Client: The target is ApaG from Bdellovibrio bacteriovorus, and the site is a patch of strands with neighbouring loops.

Target: MQKTSIPDFQITAKVVYVPSESRPDEGYHFFAYKITITNTGSTPAQLMSRHWVITDALGKKEEVRGPGVVGLQPKIQPGQTFEYDSACPLTTSTGSMVGRYFFVGESGESFSVEVPEFYLIAPLALH

Starting antibody Fv: VH: QVQLVQSGAEVKKPGASVKVSCKASGYTSISPYAHWVRQAPGQGLEWMGYISTLSGSTKYNEKFKGKATMTSDTSASTAYMELSSLRSDDTAVYYCARGRAQSNVFDYWGQGTTVTVSS VL: DIVMTQSPSTLSASVGDRVTITCKASQSISKYLAWYQQKPGKAPKLLISDASSLRSGVPSRFSGSGSGTEFTLTISSLQPDDFATYFCQQYDILPWTFGQGTKLEIK

The predicted pose of the binder on its target:
């Protein structure tokens, strides 16, 4: 897997379609995802907020902004990994997410890290 | 539309335990995190914690750590909260609550489960 | 824990009145505040998130404002259906906490 994050952080996303939570005949597709955030830099930083852009197969976009992740604002030490899970339901069988995490560094400086676009694909859509 | 349906009212003696259930139905945009909120008689609301129905990962408000145990059964779309070593001050209405996917607020609430602890 | 303090505890008002309920946080919570309405024997109902964002299906007479430590919920022209208890909730930092509530009563 090629590293696609800013040099000081590496972010990966793992996506799973959840059939038991989905109703494809009714246009409801439930995707679970796990985000892994690793501080590859030399100084700690605290995750403060997130921004997601969710795009469905028809090109319809939804933006989500919120504090932290799952109620947490983790301070991530050098070499440390933070993981969490969440979900993204779609009305189409495919779509994508792209996002950004906003951090505050050790000296109080603000910066952000892009989450490269990742795809939400229901198994039948691959057929 | 999303509905959260909780188990019925319980009357317990001090020292007993109780397990409250919360079943999600109506399958729409809903967060995988099921939250529990307590409301004692004549009191405000207290956040107790959450469980991820995807991973089973939990986070407890420290006030309720050791008192509450949260579990889930994904195949039944049901979250559970067990209260142990019940005391009279555990008498309250217990709500389950969930947000929409990506949300940090509670769009959906169960009807509440009244737990009464009396000797 | 972030303490959320609501005022007033009880508010008496008449249909048609403009009412304002305030909520104060013990530390900054940015805009991460929600308002809920609760009627006796019922679960809370979400009205407003992000301090000022009105949820779908909530009447436009409800509005919210504020950031940092001070927030307000305003009902511009009180209707009979609005007599209830109102709670603010911060969702910035765990544990998430609620205000004690404001009971809005008919005068």
């Amino acid at each position: 897997m090629q590293k696609t994050s800013i040099p000081d952080f590496q972010i990966t996303a793992k996506v799973v379609y959840v059939p038991s939570e989905s109703r494809p005949d009714e246009g409801y597709h439930f995707f679970a995802y796990k985000i892994t955030i690793t501080n590859t830099g030399s100084t700690p930083a605290q995750l403060m907020s997130r921004h997601w852009v969710i795009t469905d197969a028809l090109g319809k976009k939804e933006e989500v902004r919120g504090p932290g992740v799952v109620g947490l604002q983790p301070k991530i030490q050098p070499g440390q990994t933070f993981e969490y899970d969440s979900a993204c339901p779609l009305t189409t069988s495919t779509g994508s997410m792209v996002g950004r995490y906003f951090f505050v560094g050790e000296s109080g400086e603000s910066f952000s890290v892009e989450v490269p676009e990742f795809y939400l694909i229901a198994p039948l859509a691959l057929h | 539309q999303v509905q959260l349906v909780q188990s019925g009212a319980e009357v317990k003696k001090p020292g007993a335990s109780v397990k409250v259930s919360c079943k999600a139905s109506g399958y729409t945009s809903i967060s995988p995190y099921a939250h529990w909120v307590r409301q004692a008689p004549g009191q405000g609301l207290e956040w107790m914690g959450y469980i991820s129905t995807l991973s089973g990962s939990t986070k407890y408000n420290e006030k309720f750590k050791g008192k509450a145990t949260m579990t889930s059964d994904t195949s039944a779309s049901t979250a559970y909260m067990e209260l142990s070593s019940l005391r009279s001050d555990d008498t309250a209405v217990y709500y389950c609550a969930r947000g929409r996917a990506q949300s940090n607020v509670f769009d959906y609430w169960g009807q509440g489960t009244t737990v009464t602890v009396s000797s | 824990d972030i303490v959320m303090t609501q005022s007033p505890s009880t508010l008496s008002a008449s249909v048609g009145d403009r009412v304002t309920i305030t909520c104060k946080a013990s530390q900054s919570i940015s805009k991460y505040l929600a308002w809920y309405q609760q009627k006796p024997g019922k679960a809370p109902k979400l009205l407003i998130s992000d301090a000022s964002s009105l949820r779908s299906g909530v009447p436009s007479r409800f509005s919210g404002s504020g950031s940092g430590t001070e927030f307000t919920l305003t009902i511009s022209s009180l209707q009979p259906d609005d007599f209830a208890t109102y709670f603010c909730q911060q969702y910035d930092i765990l544990p998430w906490t609620f205000g004690q509530g404001t009971k809005l009563e008919i005068k």

Consultant: All structures and binding effects here are computed, not measured. H: and L: mark the binder's heavy and light chains, each numbered sequentially; unprefixed residues are the target's.

Client: How do Y to D at position H:27 and Y to H at H:33 change binding? H:Y27 rests against R23 and Y28; H:Y33 contacts V70 and hydrogen-bonds to D85.

Consultant: Predicted binding stays about level, so the start remains the current lead. H:H33 keeps only V70, while H:D27 bonds through its backbone to R23 but approaches the like-charged E26. New hydrogen bonds from H:G26 and H:S77 may compensate.

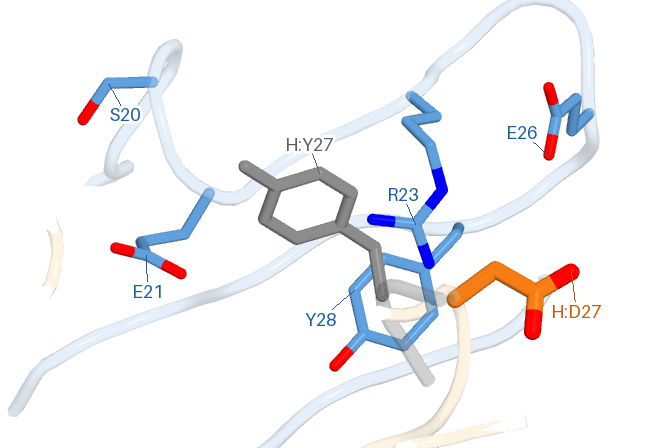
Y to D at position H:27, old side chain gray and new orange, with target R23, E26 and Y28 blue. Only one of the repeated predictions is pictured each time, with dashes for its possible hydrogen bonds; some don't hold up in repeat predictions, and the text doesn't count them.

Client: Does Y to F at position H:27, with T to M at H:28, S to G at H:55 and Y to M at L:32, make a stronger binder? The originals contact R23, Y28, D85, G66 and P67.

Consultant: No, it's predicted to be weaker. No reliable pose emerges, leaving the cause unclear.

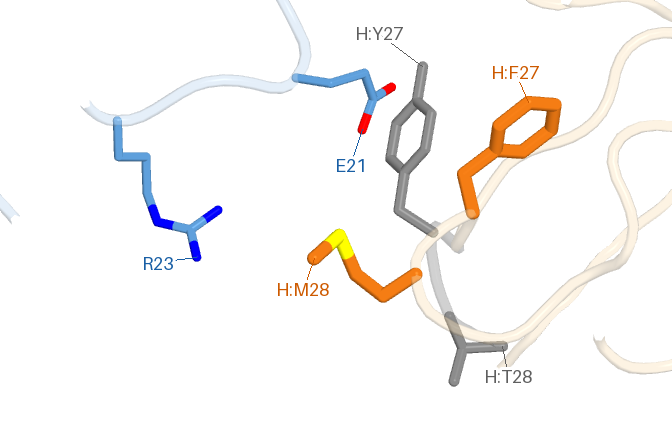
Y to F at H:27 and T to M at H:28 near E21 and R23, with the old binder overlaid on the new pose.

Client: Do I to W at position H:30, Y to N at H:33, S to R at H:55 and Y to I at L:91 weaken the interaction? H:I30 grazes Y28 and F30, H:Y33 and H:S55 bond to D85, and L:Y91 meets P67.

Consultant: Yes, the modelled interaction weakens. The placement is too uncertain to show why.

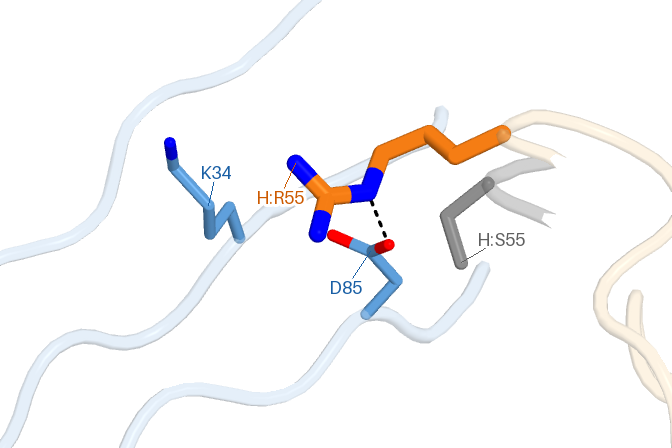
S to R at H:55, with K34 and D85.

Client: Do Y to K at position H:27 and L to K at H:54 make it stickier? The tyrosine lies against R23 and Y28; the leucine skims F30, A32, D85 and S86.

Consultant: No, far less sticky, by prediction. Neither lysine can be placed with confidence.

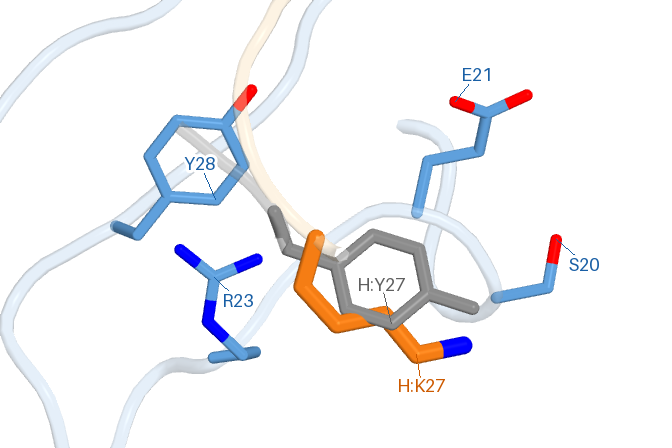
Y to K at H:27, with E21, R23 and Y28.

Client: Is binding worse with Y to K at position H:33, Y to W at L:91, D to Q at L:92 and I to Q at L:93? The tyrosines cover V70, D85 and P67; L:D92 hydrogen-bonds to Q73, which L:I93 brushes.

Consultant: Yes, computed binding is far worse, with no dependable structure to explain it.

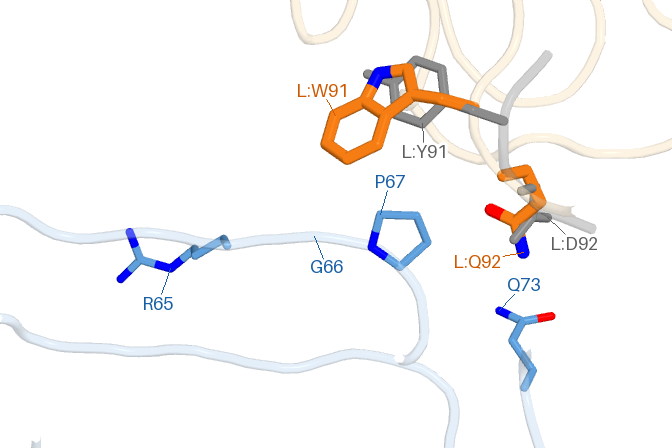
Y to W at L:91 and D to Q at L:92, with P67 and Q73.

Client: How do N to D at position H:104 and D to L at L:92 affect complex formation? H:N104 hydrogen-bonds to R50 and P67's backbone, L:D92 to Q73.

Consultant: It's predicted to be strongly favoured, and this variant becomes the current lead. H:D104 forms a salt bridge with R50, L:L92 lies against Q73, and L:L94 gains a backbone hydrogen bond with G71. Pairing the arginine's positive charge plausibly helps, though the two mutations' effects can't be separated.

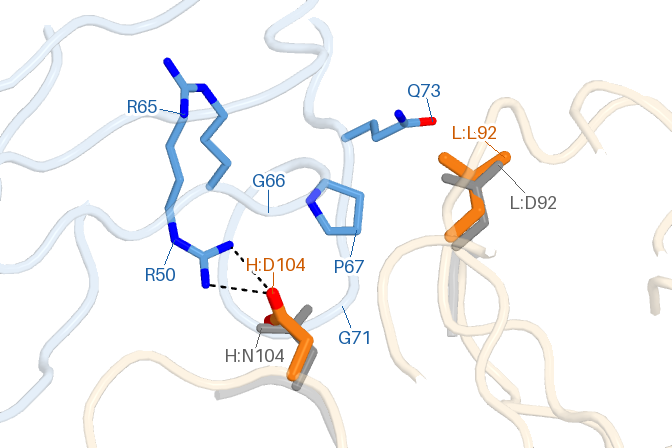
N to D at H:104 and D to L at L:92, with R50, G71 and Q73.

Client: What do D to E at position H:104, I to L at L:93 and W to V at L:96 do to binding? Those residues meet R50, Q73 and G71, respectively.

Consultant: They erode predicted binding. H:E104 keeps the salt bridge and L:L93 reaches both L72 and Q73, but L:V96 loses G71. Removing the ring may be costly, as may glutamate's extra flexibility.

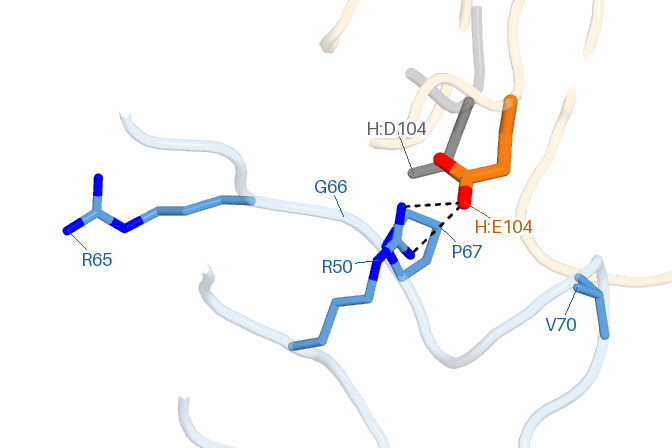
D to E at H:104, with R50 and P67.

Client: Is the variant with T to M at position H:28, Y to W at H:50 and Y to K at L:32 stronger? H:T28's backbone bonds to Y28, H:Y50 bonds to V70's backbone, and L:Y32 covers G66 and P67.

Consultant: No, it's expected to bind more weakly. Both bonds survive and H:W50 adds L72, but L:K32 holds only P67, L:Y91 loses P67, and the G71 backbone bond disappears. An aromatic ring may suit the glycine-proline surface better than lysine.

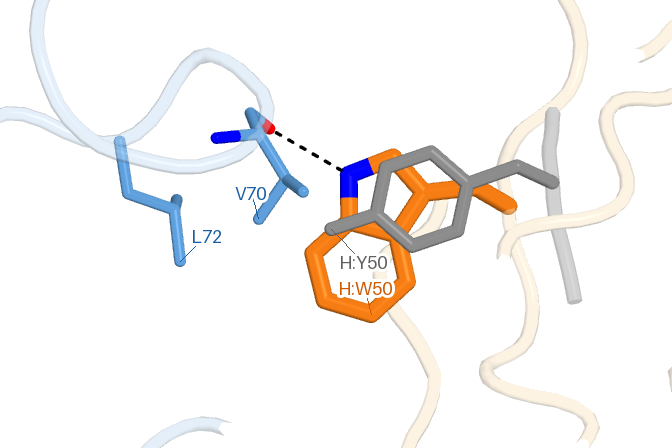
Y to W at H:50, with V70 and L72.

Client: Do Y to K at position H:27, Q to Y at H:102, D to F at H:104 and I to M at L:93 weaken the interaction? H:Q102 contacts V64 and bonds to target Y33, R50 and A87; the others meet R23, R50 and Q73.

Consultant: Yes, the predicted interaction weakens greatly. H:K27 pairs with E26 and H:Y102 packs broadly, but H:F104 trades the salt bridge for V70 contact, and L:M93 only skims the target. Leaving R50 without its charge partner probably contributes.

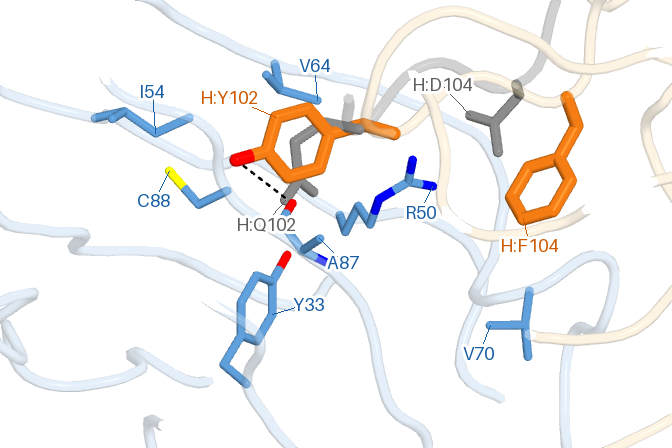
Q to Y at H:102 and D to F at H:104, with R50, V64 and V70.

Client: Is it stickier with S to L at position H:29 and Y to L at L:32? The serine grazes Y28 and P89; the tyrosine covers G66 and P67.

Consultant: No, it's modelled as far less sticky. H:L29 settles against Y28 and P89, but L:L32 misses G66, L:Y91 loses P67, and H:Q102 loses its R50 bond. The missing ring is again a plausible cause.

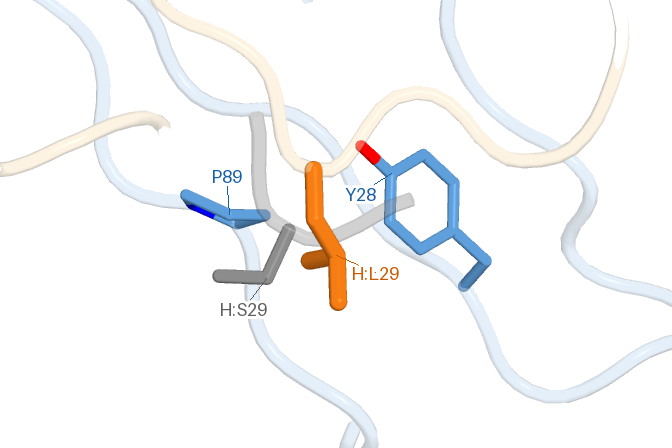
S to L at H:29, with Y28 and P89.

Client: Is G to Y at position H:26 with Q to M at H:102 worse than the current lead? The glycine has no stable contact; the glutamine meets target Y33, R50, V64 and A87.

Consultant: No, predicted binding is comparable, so neither mutation is kept. H:Y26 touches E21. H:M102 keeps the backbone bond to R50 and nestles among W52, I54, V64, C88 and M97, perhaps offsetting lost hydrogen bonds with hydrophobic contact.

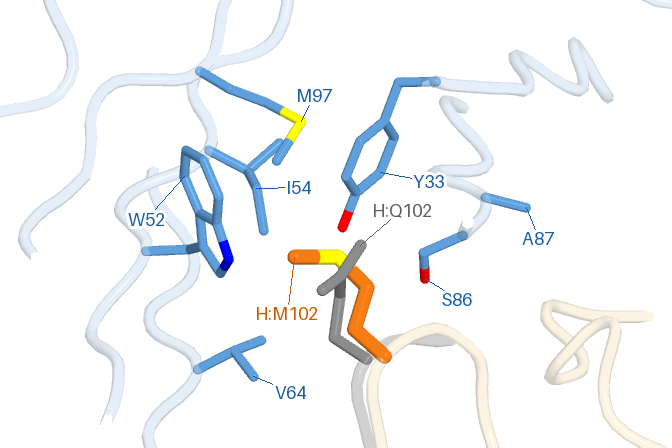
Q to M at H:102, with W52, I54, V64 and M97.

Client: What happens to complex formation with S to W at position H:52 and L to V at H:54? The serine bonds to D85; the leucine touches A32.

Consultant: It's predicted to be disfavoured. H:W52 presses against A32 and D85, and H:V54 meets F30, but neither H:52 nor H:55 now bonds to D85. The bulky ring may deprive that carboxylate of polar partners.

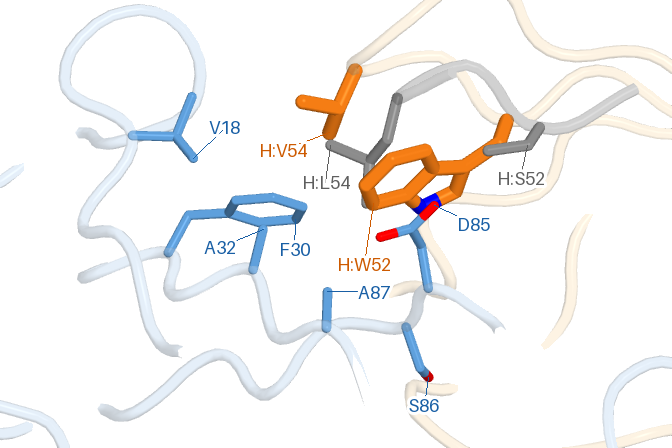
S to W at H:52 and L to V at H:54, with F30, A32 and D85.

Client: How do S to N at position H:29, S to E at H:103 and I to V at L:93 change binding? H:S29 brushes Y28 and P89, H:S103 has no lasting contact, and L:I93 rests on Q73.

Consultant: They boost predicted binding, and all three join the current lead. Each makes only glancing contact and the G71 backbone bond is lost, so contacts don't explain the gain. H:E103 might help by placing negative charge near R50.

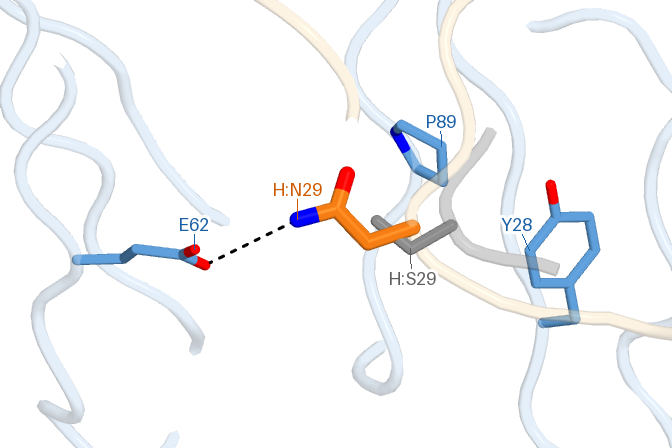
S to N at H:29, with Y28, E62 and P89.

Client: Is binding stronger with S to T at position H:57, K to I at L:31, L to V at L:94 and W to Y at L:96? The first two lack stable contacts; the others touch G71, and L:L94 also meets L72.

Consultant: Yes, slightly stronger in the prediction, and all four carry forward. L:V94 restores the G71 backbone bond, L:Y96 keeps a ring there, and L:V93 settles against Q73. H:T57 grazes D85, while L:I31 stays unengaged. A closer fit along the G71 loop may be responsible.

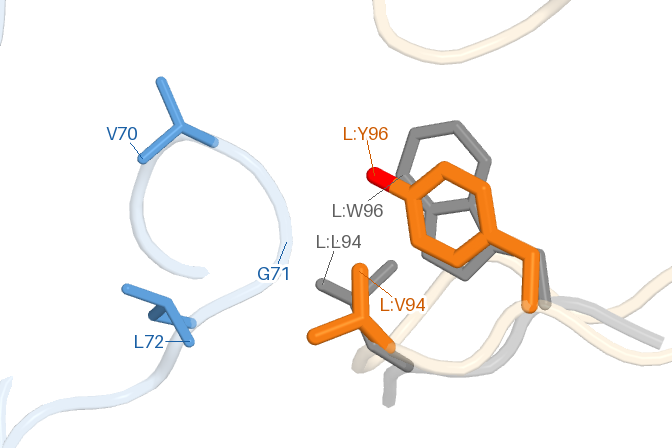
L to V at L:94 and W to Y at L:96, with V70, G71 and L72.

Client: Do Y to D at position H:27, P to H at H:32 and Q to I at H:102 weaken the interaction? H:Y27 touches Y28, H:P32 meets S86 and A87, and H:Q102 engages R50, V64 and A87.

Consultant: Yes, the computed interaction weakens sharply. H:H32 adds a D85 hydrogen bond, but H:D27 trades Y28 for a backbone bond to R23, and H:I102 loses the A87 bond. Similar losses are tolerated in earlier variants, so isoleucine's branching or the loss of proline's rigidity may matter more.

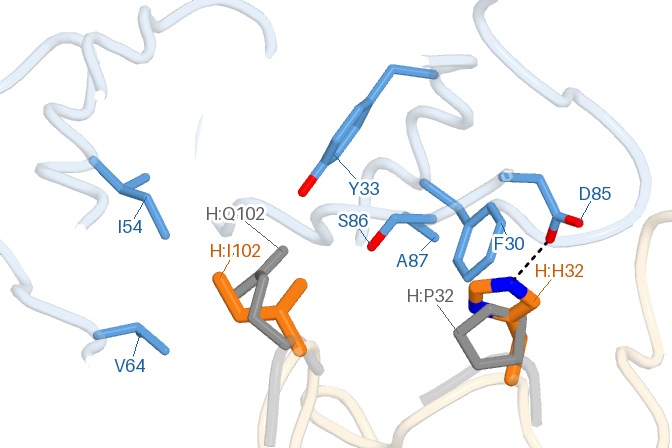
Q to I at H:102 and P to H at H:32, with V64, D85 and A87.

Client: Which design is best overall?

Consultant: The current lead, predicted to bind far better than the start. It adds H:N29, H:T57, H:E103, H:D104, L:I31, L:L92, L:V93, L:V94 and L:Y96.

Its sequence: VH: QVQLVQSGAEVKKPGASVKVSCKASGYTNISPYAHWVRQAPGQGLEWMGYISTLSGTTKYNEKFKGKATMTSDTSASTAYMELSSLRSDDTAVYYCARGRAQEDVFDYWGQGTTVTVSS VL: DIVMTQSPSTLSASVGDRVTITCKASQSISIYLAWYQQKPGKAPKLLISDASSLRSGVPSRFSGSGSGTEFTLTISSLQPDDFATYFCQQYLVVPYTFGQGTKLEIK

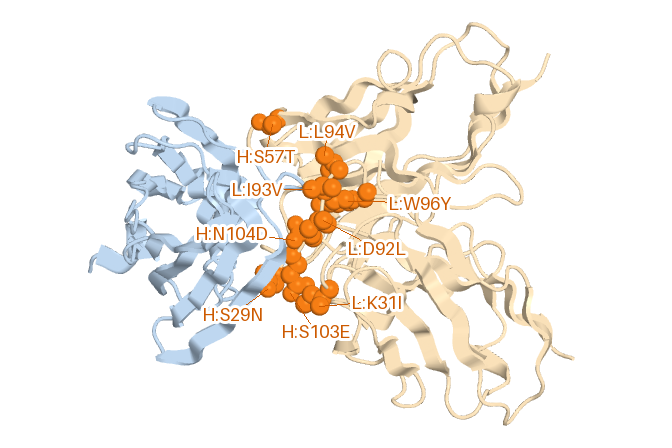
The final complex, target pale blue and binder pale orange, with changed side chains as orange spheres.

Client: What does this target want from a binder?

Consultant: Because the mutations come in groups, individual preferences are inferred. The predictions favour aspartate at H:104 facing R50, and small hydrogen-bond donors at H:52 and H:55 around D85. They favour aromatic rings at L:32 and L:91 over P67, at H:50 against V70 and at L:96 against G71, with aliphatic side chains at L:92 to L:94 along G71 to Q73. H:102 appears to accept unbranched glutamine or methionine.

They argue against removing the salt bridge, crowding D85 or replacing those light-chain rings with non-aromatic residues, even when a variant gains packing elsewhere.